The target is an acylphosphatase from the fungus Rosistilla, a small enzyme of the family that hydrolyses acyl phosphates.

Target sequence: MERIEVFYRGHVQGVGFRYNACEQADGLVVTGWVQNLPDRRVQMVAEGSVGDLKELLRRIDFSMSGNIRDKSVAWQAATGQLAPFQIKH

The site lies on the target's strands: the stretch R69 to Q76, with E5, F7 and R9 close by. It is mixed ground, with charge at R69, D70, K71 and E5, nonpolar surface at F7, V73, A74 and W75, and small polar S72.

The binder is a 93-residue minibinder.

Starting binder sequence: MKVKILIELEFDEEEEERLRRRGLKPDDESRRFLRELLGVDVELEEEGSVVIALSDEQRRRLSEFFGIDLAEDGSSEYEYSRRGIVIRVRLLR

Structure prediction before any mutation:
């Protein structure tokens, strides 16, 4: 089990990014959240198997490719304490 | 205190073709990118990577580029991507 903290930059707020991320998590065993930040970034924090986390990243990259200018990912040890993947307001 | 890191740059096929059309090689672009990020010329390893002990200023430059503080959040592996380019950074402890 691993944890990722991801920051997305680009045209990522006000375009359904967070809802899309939740749809892309369907069928994967991941916990965590996706959230708009005041500086116009979108933050995603997710925990799961490396395989599921990489698949989630791949699905979001593909589905939002026209909106994402860049992405930063930090890989961390999982806490095991995150709720099922959801939008955080 | 200085932090030693491994930095790797990876270009996709479309980006490599763009470089080739300009008469450039991936290593040339990697050196250019690292000079911009680090403020100094660097010597690449055979695989197009560099191991470097960062000054505090260089660590700050990289953290600003990544949008994540490289040394202070407990992470040991970072990945930055945009169209055509992936940059991986691993802290060497």
């Amino acid at each position: 089990m691993e944890r990722i903290e991801v920051f997305y930059r680009g045209h990522v707020q006000g375009v359904g990014f967070r809802y899309n991320a939740c749809e892309q998590a369907d069928g994967l065993v991941v916990t965590g959240w996706v959230q708009n930040l005041p500086d116009r970034r979108v933050q995603m924090v997710a925990e799961g198997s490396v395989g599921d986390l990489k698949e989630l990243l791949r699905r979001i990259d593909f589905s939002m490719s026209g909106n994402i200018r860049d992405k930063s990912v930090a890989w961390q040890a999982a806490t095991g304490q995150l709720a099922p993947f959801q939008i955080k307001h | 205190m200085k932090v030693k890191i491994l930095i790797e740059l990876e270009f996709d096929e479309e980006e490599e073709e763009r470089l080739r059309r300009r008469g450039l090689k991936p290593d040339d672009e990697s050196r250019r990118f690292l000079r911009e990020l680090l403020g100094v010329d660097v010597e690449l390893e055979e695989e197009g990577s560099v191991v470097i002990a960062l000054s505090d200023e260089q660590r700050r430059r990289l953290s600003e580029f990544f949008g994540i503080d490289l040394a202070e959040d407990g992470s040991s592996e970072y990945e930055y991507s945009r169209r055509g380019i992936v940059i991986r950074v691993r802290l060497l402890r």

Its strand 3 lines up along the target stretch. The backbones of E77, E79 and S81 hydrogen-bond with those of target W75, V73 and K71, while Y78, Y80 and R82 lay side chains on A74 or D70. Just before the strand, a loop places I68 on F7, S72, V73 and A74. All structures and outcomes here are computed by a structure prediction model, not measured, and real binding may differ.

Each mutant below is compared with the running best, which at first is the starting design.

E77M

What happens when E77, in the binder's strand 3, becomes methionine?

Result: E77M is predicted to be beneficial and becomes the running best. E77 met W75 of the target only through paired backbones. M77 keeps that pairing and also rests its side chain on W75, and the neighbouring S76 gains a backbone hydrogen bond to W75. A likely reason is that nonpolar methionine suits a large aromatic neighbour better than charged glutamate does.

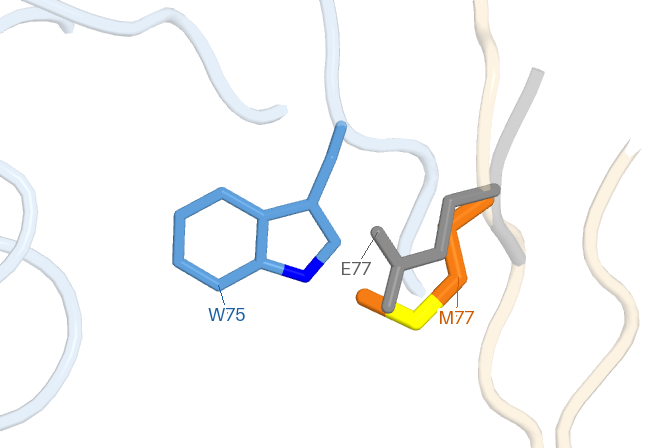
E77M beside the target's W75, with the old side chain in gray, the new one in orange and the target's residues in blue. In every panel, a dashed line is a polar contact in that particular model; the text counts only contacts that most of the models share.

F66L + S81R

F66 ends helix 3 and S81 sits in strand 3. How does the binder fare with leucine at the first and arginine at the second?

Result: a large predicted loss, so the running best stays. Before, F66 gave a backbone hydrogen bond to target S72, and S81 paired backbones with K71. The model no longer places this mutant confidently, so its new contacts can't be read. Arginine would bring positive charge towards positively charged K71, which may contribute, but the two mutations are not separated here.

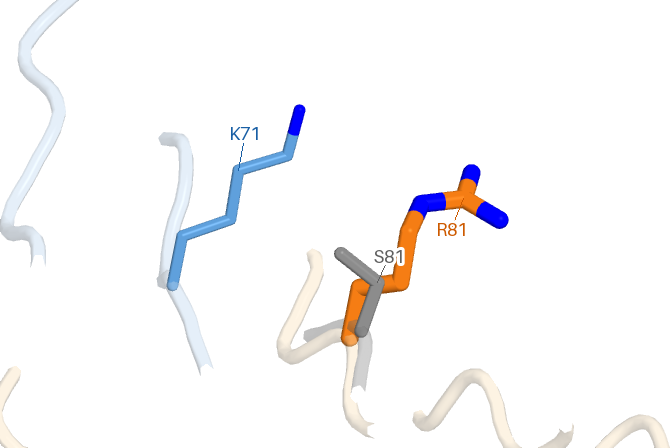
S81R, one of this mutant's two mutations, beside the target's K71.

I52M + S81V

Now S81 becomes valine, while I52 in strand 2 becomes methionine. Is the pair better or worse than the running best?

Result: the pair comes out ahead in the prediction and is carried forward. Position 52 has no steady contact with the target before or after. V81 keeps the backbone pairing with K71 and adds side-chain packing on it, and E79 gains a hydrogen bond to W75. Valine's larger side chain may simply give K71 more to rest against, though the gain belongs to the pair and can't be assigned to either mutation.

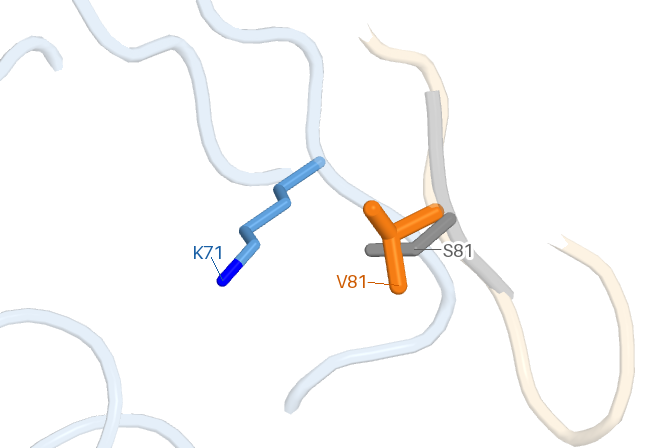
S81V, one of this mutant's two mutations, beside the target's K71.

E79Y

E79 lies in the middle of strand 3. Can tyrosine take its place?

Result: E79Y is predicted to be strongly deleterious, and the running best is unchanged. E79 pairs backbones with target V73 and hydrogen-bonds to W75. With Y79 the model finds no binding arrangement it trusts, so neither contact can be counted on. One inference is that a bulky aromatic ring is hard to fit where the smaller, charged glutamate sat.

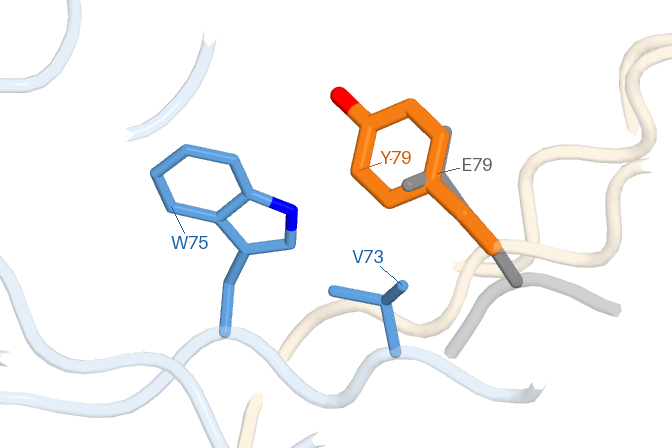
E79Y beside the target's V73 and W75.

Y80L

Further along strand 3 is Y80. What if it loses its ring and hydroxyl and becomes leucine?

Result: Y80L ranks far lower, and the running best stays. Y80 both packs on target D70 and hydrogen-bonds to it. The model gives L80 no reliable placement. Leucine's side chain is nonpolar and can't hydrogen-bond, which probably makes it a poor partner for acidic D70.

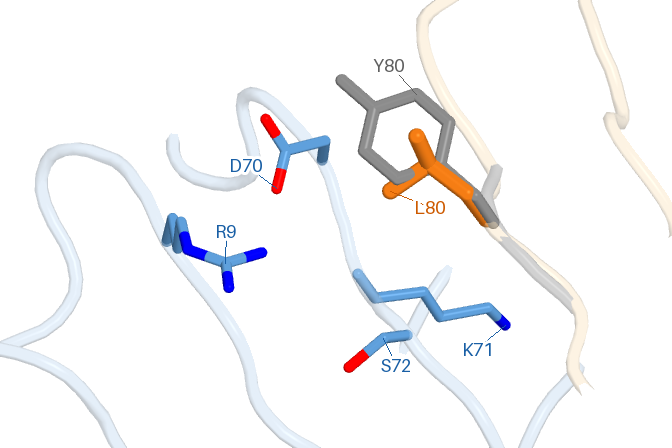
Y80L beside the target's R9, D70, K71 and S72.

V81T

Valine and threonine are close in size, but threonine carries a hydroxyl. Does the swap matter at position 81 of strand 3?

Result: hardly at all. V81T is predicted to be neutral, and the running best stays. T81 keeps the backbone pairing with K71 but loses the side-chain packing, and E79 loses its hydrogen bond to W75. Since the ranking holds without them, these two contacts seem to count for little on their own.

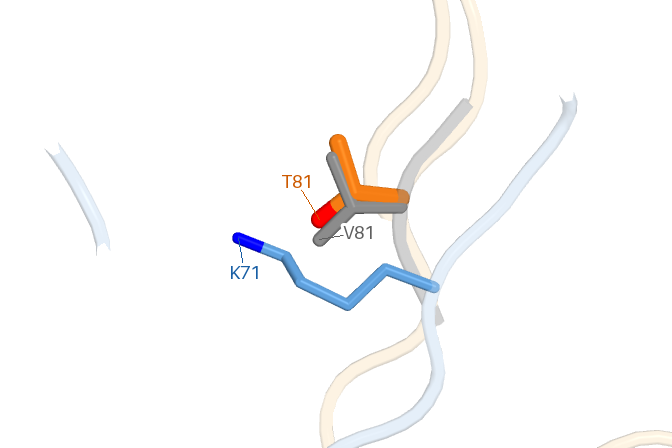
V81T beside the target's K71.

I68F

I68 sits in the loop between helix 3 and strand 3. How does phenylalanine compare with isoleucine there?

Result: a predicted gain, and I68F becomes the running best. I68 packed on target F7, S72, V73 and A74. F68 keeps all four and reaches E5 as well. There is a cost nearby, as F66 no longer packs on S72 and G67 loses a backbone hydrogen bond to R41. The larger aromatic side chain probably covers this largely nonpolar patch more fully.

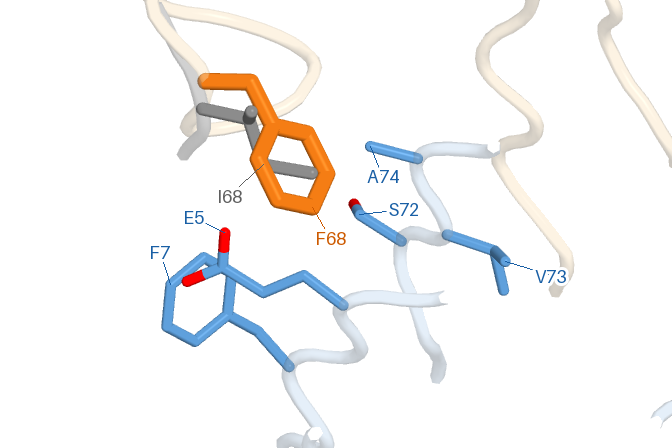
I68F beside the target's E5, F7, S72, V73 and A74.

Y80H

Position 80 of strand 3 returns, this time with histidine, which is also aromatic and polar. Does it serve as well as tyrosine?

Result: about as well. Y80H is predicted to be neutral, so the running best is kept. H80 still packs on D70, and trades the hydrogen bond to D70 for one to S72, also on the target. R82 stops packing on D70. A polar ring at this position may be enough to keep the binder engaged with this polar part of the site.

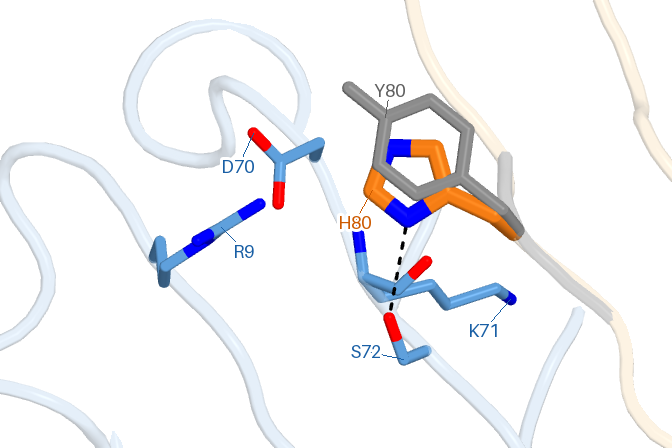
Y80H beside the target's R9, D70, K71 and S72.

G48Y + F66L

G48 is in a loop and F66 ends helix 3. What do tyrosine at the first and leucine at the second do together?

Result: this mutant comes out behind in the prediction, and the running best stays. Y48, like G48, has no steady contact with the target. L66 keeps the backbone hydrogen bond to S72, as expected of a bond that doesn't use the side chain. The listed contacts therefore don't explain the loss, nor show which mutation causes it.

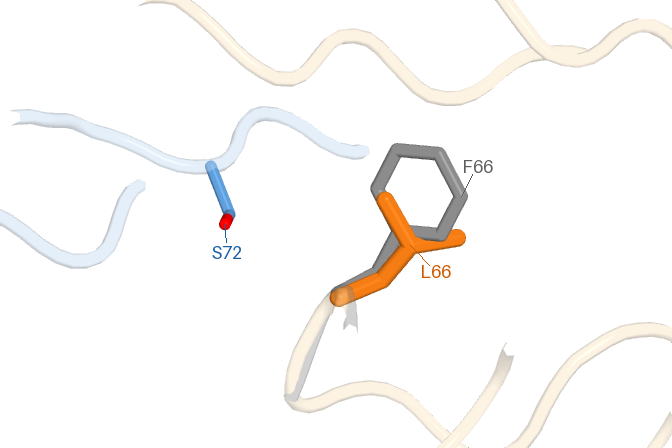
F66L, one of this mutant's two mutations, beside the target's S72.

G48Y + R82S

The same loop mutation now comes with serine in place of R82, near the end of strand 3. Better or worse?

Result: a large predicted loss, with the running best unchanged. R82 packed on D70. S82 still does, and its side chain adds a hydrogen bond to the backbone of target R69. Elsewhere, F68 loses its packing on E5 and F7, and the backbone hydrogen bond to S72 passes from F66 to G67. Serine gives up a positive charge near acidic D70, which may hurt, but the two mutations can't be told apart.

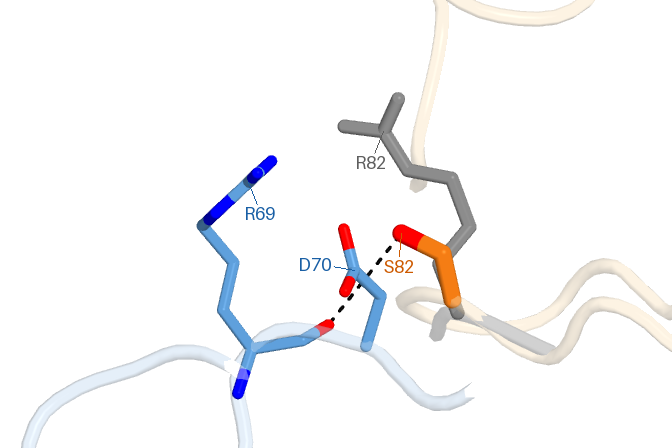
R82S, one of this mutant's two mutations, beside the target's R69 and D70.

Y78E

Y78, in strand 3, faces the target. What does glutamate do there?

Result: Y78E is predicted to be strongly deleterious, and the running best stays. Y78 packs on A74 of the target. E78 leaves the model without a confident arrangement, so no replacement contact can be named. A charged side chain is probably a poor match for small, nonpolar A74.

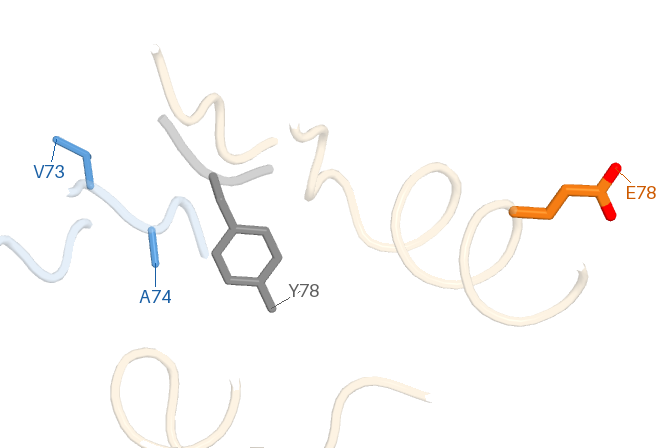
Y78E laid onto the earlier design's pose, beside the target's V73 and A74.

F68A

Back in the loop before strand 3, F68 is cut down to alanine. How much does the side chain matter?

Result: a great deal, by this prediction. F68A ranks far lower and is not carried forward. F68 packed on E5, F7, S72, V73 and A74, and A68 holds no steady contact with any of them. Alanine is likely just too small to fill the space.

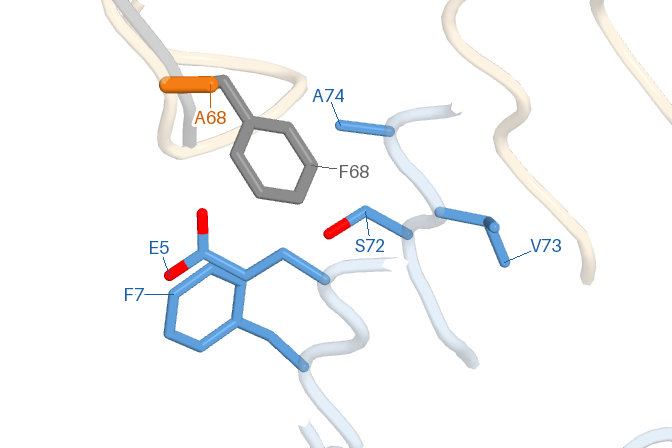
F68A beside the target's E5, F7, S72, V73 and A74.

Y78W

Tryptophan is aromatic too, but larger than tyrosine. Will it do at position 78 of strand 3?

Result: Y78W is predicted to be deleterious, though less severely than Y78E, and the running best stays. W78 packs on A74 just as Y78 did, so the contacts don't account for the loss. The extra bulk may fit less comfortably, but that is only a guess.

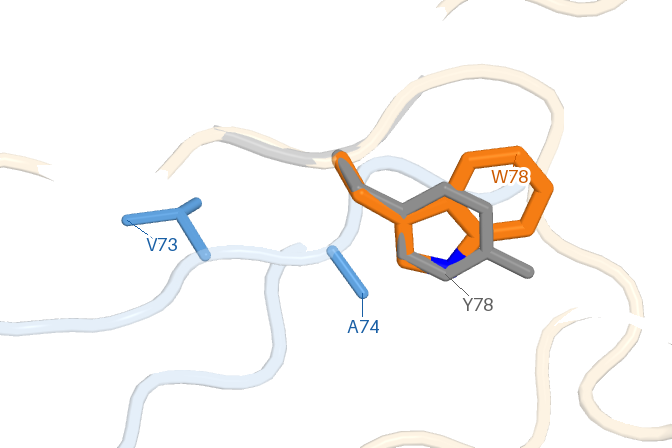
Y78W beside the target's V73 and A74.

F68L

Leucine at loop position 68 is nonpolar and bigger than alanine, but has no ring. Is that enough?

Result: no; the prediction shows a large loss, and the running best stays. L68 keeps packing on F7 and A74 but gives up E5, S72 and V73. The binder's D73 also ends up near the target's E5, and two negative charges repel. Leucine's smaller, ringless side chain probably covers too little of the patch.

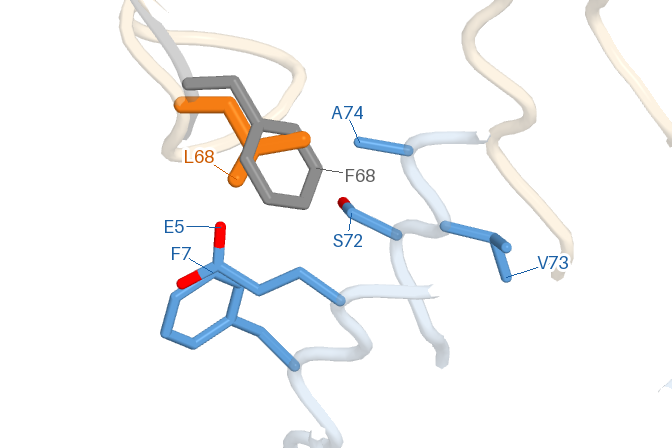
F68L beside the target's E5, F7, S72, V73 and A74.

M77E + Y78R

Two neighbours in strand 3 change together: M77 goes back to glutamate and Y78 becomes arginine. Can new charge pay its way?

Result: not here. The mutant ranks far lower, and the running best stays. R78 makes a salt bridge with target E5, hydrogen-bonds to E5's backbone and to S72, and packs on F7 and A74. Yet E77 loses both the pairing with W75 and the packing on it, keeping only a marginal contact with A74, and F68 comes off E5 and F7. Losing nonpolar methionine beside W75 may be part of the cost, but the mutations are not separated.

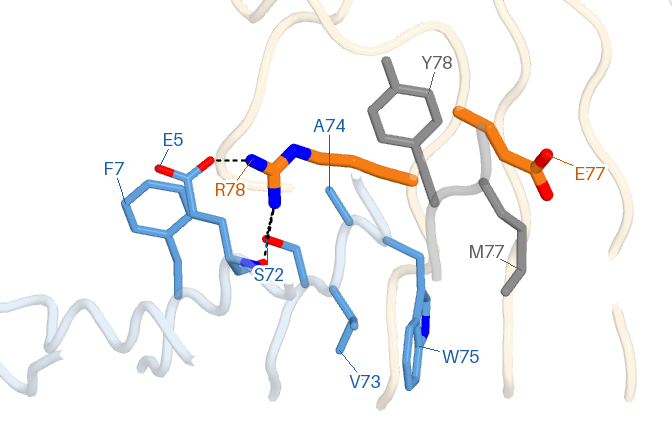
M77E and Y78R beside the target's E5, F7, S72, V73, A74 and W75.

F66Y + V81L

F66 gains a hydroxyl as tyrosine, and V81 in strand 3 grows into leucine. What does the pair do?

Result: a large predicted loss, leaving the running best in place. The contacts give little warning. Y66 keeps the backbone hydrogen bond to S72, L81 keeps both its pairing with K71 and its packing there, and E79 even adds packing on W75. Nothing listed explains the drop or shows which mutation is responsible.

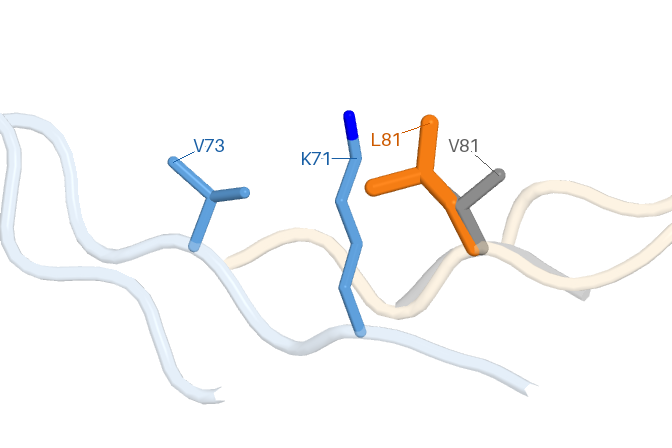
V81L, one of this mutant's two mutations, beside the target's K71 and V73.

S76E

S76 opens strand 3. Does it matter if this small residue becomes a charged glutamate?

Result: S76E is predicted to be neutral, and the running best stays. Both S76 and E76 make the same backbone hydrogen bond with W75. Because the contact comes from the backbone, the side chain probably has little say in it.

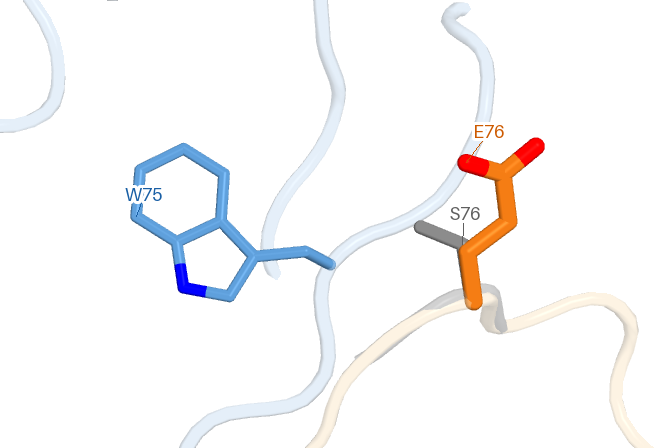
S76E beside the target's W75.

F68A + Y80K

Alanine returns at loop position 68, now with lysine at position 80. Does a positive charge near D70 change the picture?

Result: the pair is predicted to be strongly deleterious and is not adopted. K80 does form a salt bridge with D70, replacing tyrosine's hydrogen bond and packing. But A68 touches only F7, the whole pose shifts, and both M77's packing on W75 and S76's backbone bond to it are lost. F68A was about as damaging alone, so lysine's own effect stays unknown.

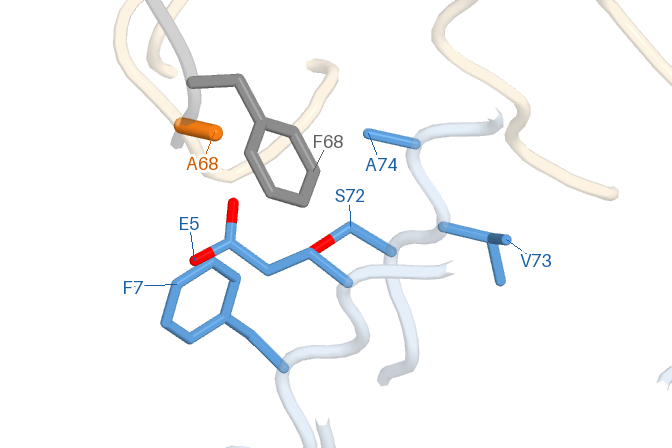
F68A, one of this mutant's two mutations, beside the target's E5, F7, S72, V73 and A74.

What the target wants

The overall best is the mutant reached with I68F, which carries E77M, I52M, S81V and I68F. It is a large predicted gain over the starting design.

Final binder sequence: MKVKILIELEFDEEEEERLRRRGLKPDDESRRFLRELLGVDVELEEEGSVVMALSDEQRRRLSEFFGFDLAEDGSSMYEYVRRGIVIRVRLLR

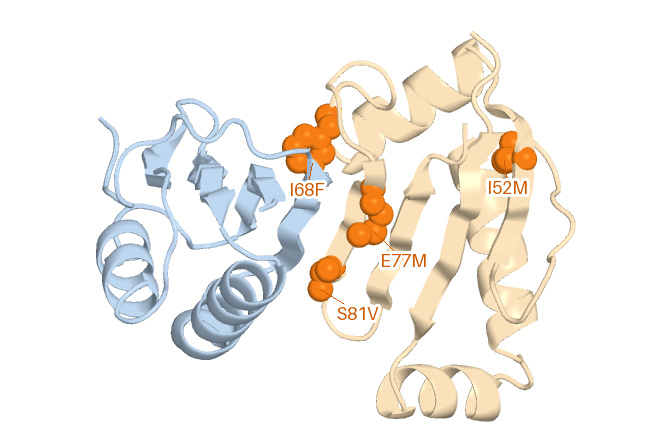
The whole final complex, with the target in pale blue, the binder in pale orange and the side chains that differ from the start as orange spheres.

The predictions favor a binder strand whose backbone pairs with target W75, V73 and K71, with a large aromatic side chain beside it. That side chain is at position 68, over E5, F7, S72, V73 and A74. Phenylalanine beats isoleucine there, and both leucine and alanine cost a great deal.

Position 77 favors nonpolar methionine against W75. Position 78 favors tyrosine on A74: tryptophan is worse and glutamate far worse, while arginine failed only in company with M77E. Position 79 favors glutamate over tyrosine. Position 80, by D70, accepts tyrosine or histidine but not leucine, and lysine is untested alone.

At position 81, valine and threonine rank alike. Arginine and leucine appeared only in losing pairs, so caution is wiser than a rule. The same goes for changes at F66, G48 and R82. Position 76 seems tolerant.

What to avoid, then, is shrinking the side chain at 68, putting glutamate at 78, or trading nonpolar cover for a salt bridge and expecting it to pay. Contacts alone are also an incomplete guide, since some mutants keep nearly all of them and still rank lower.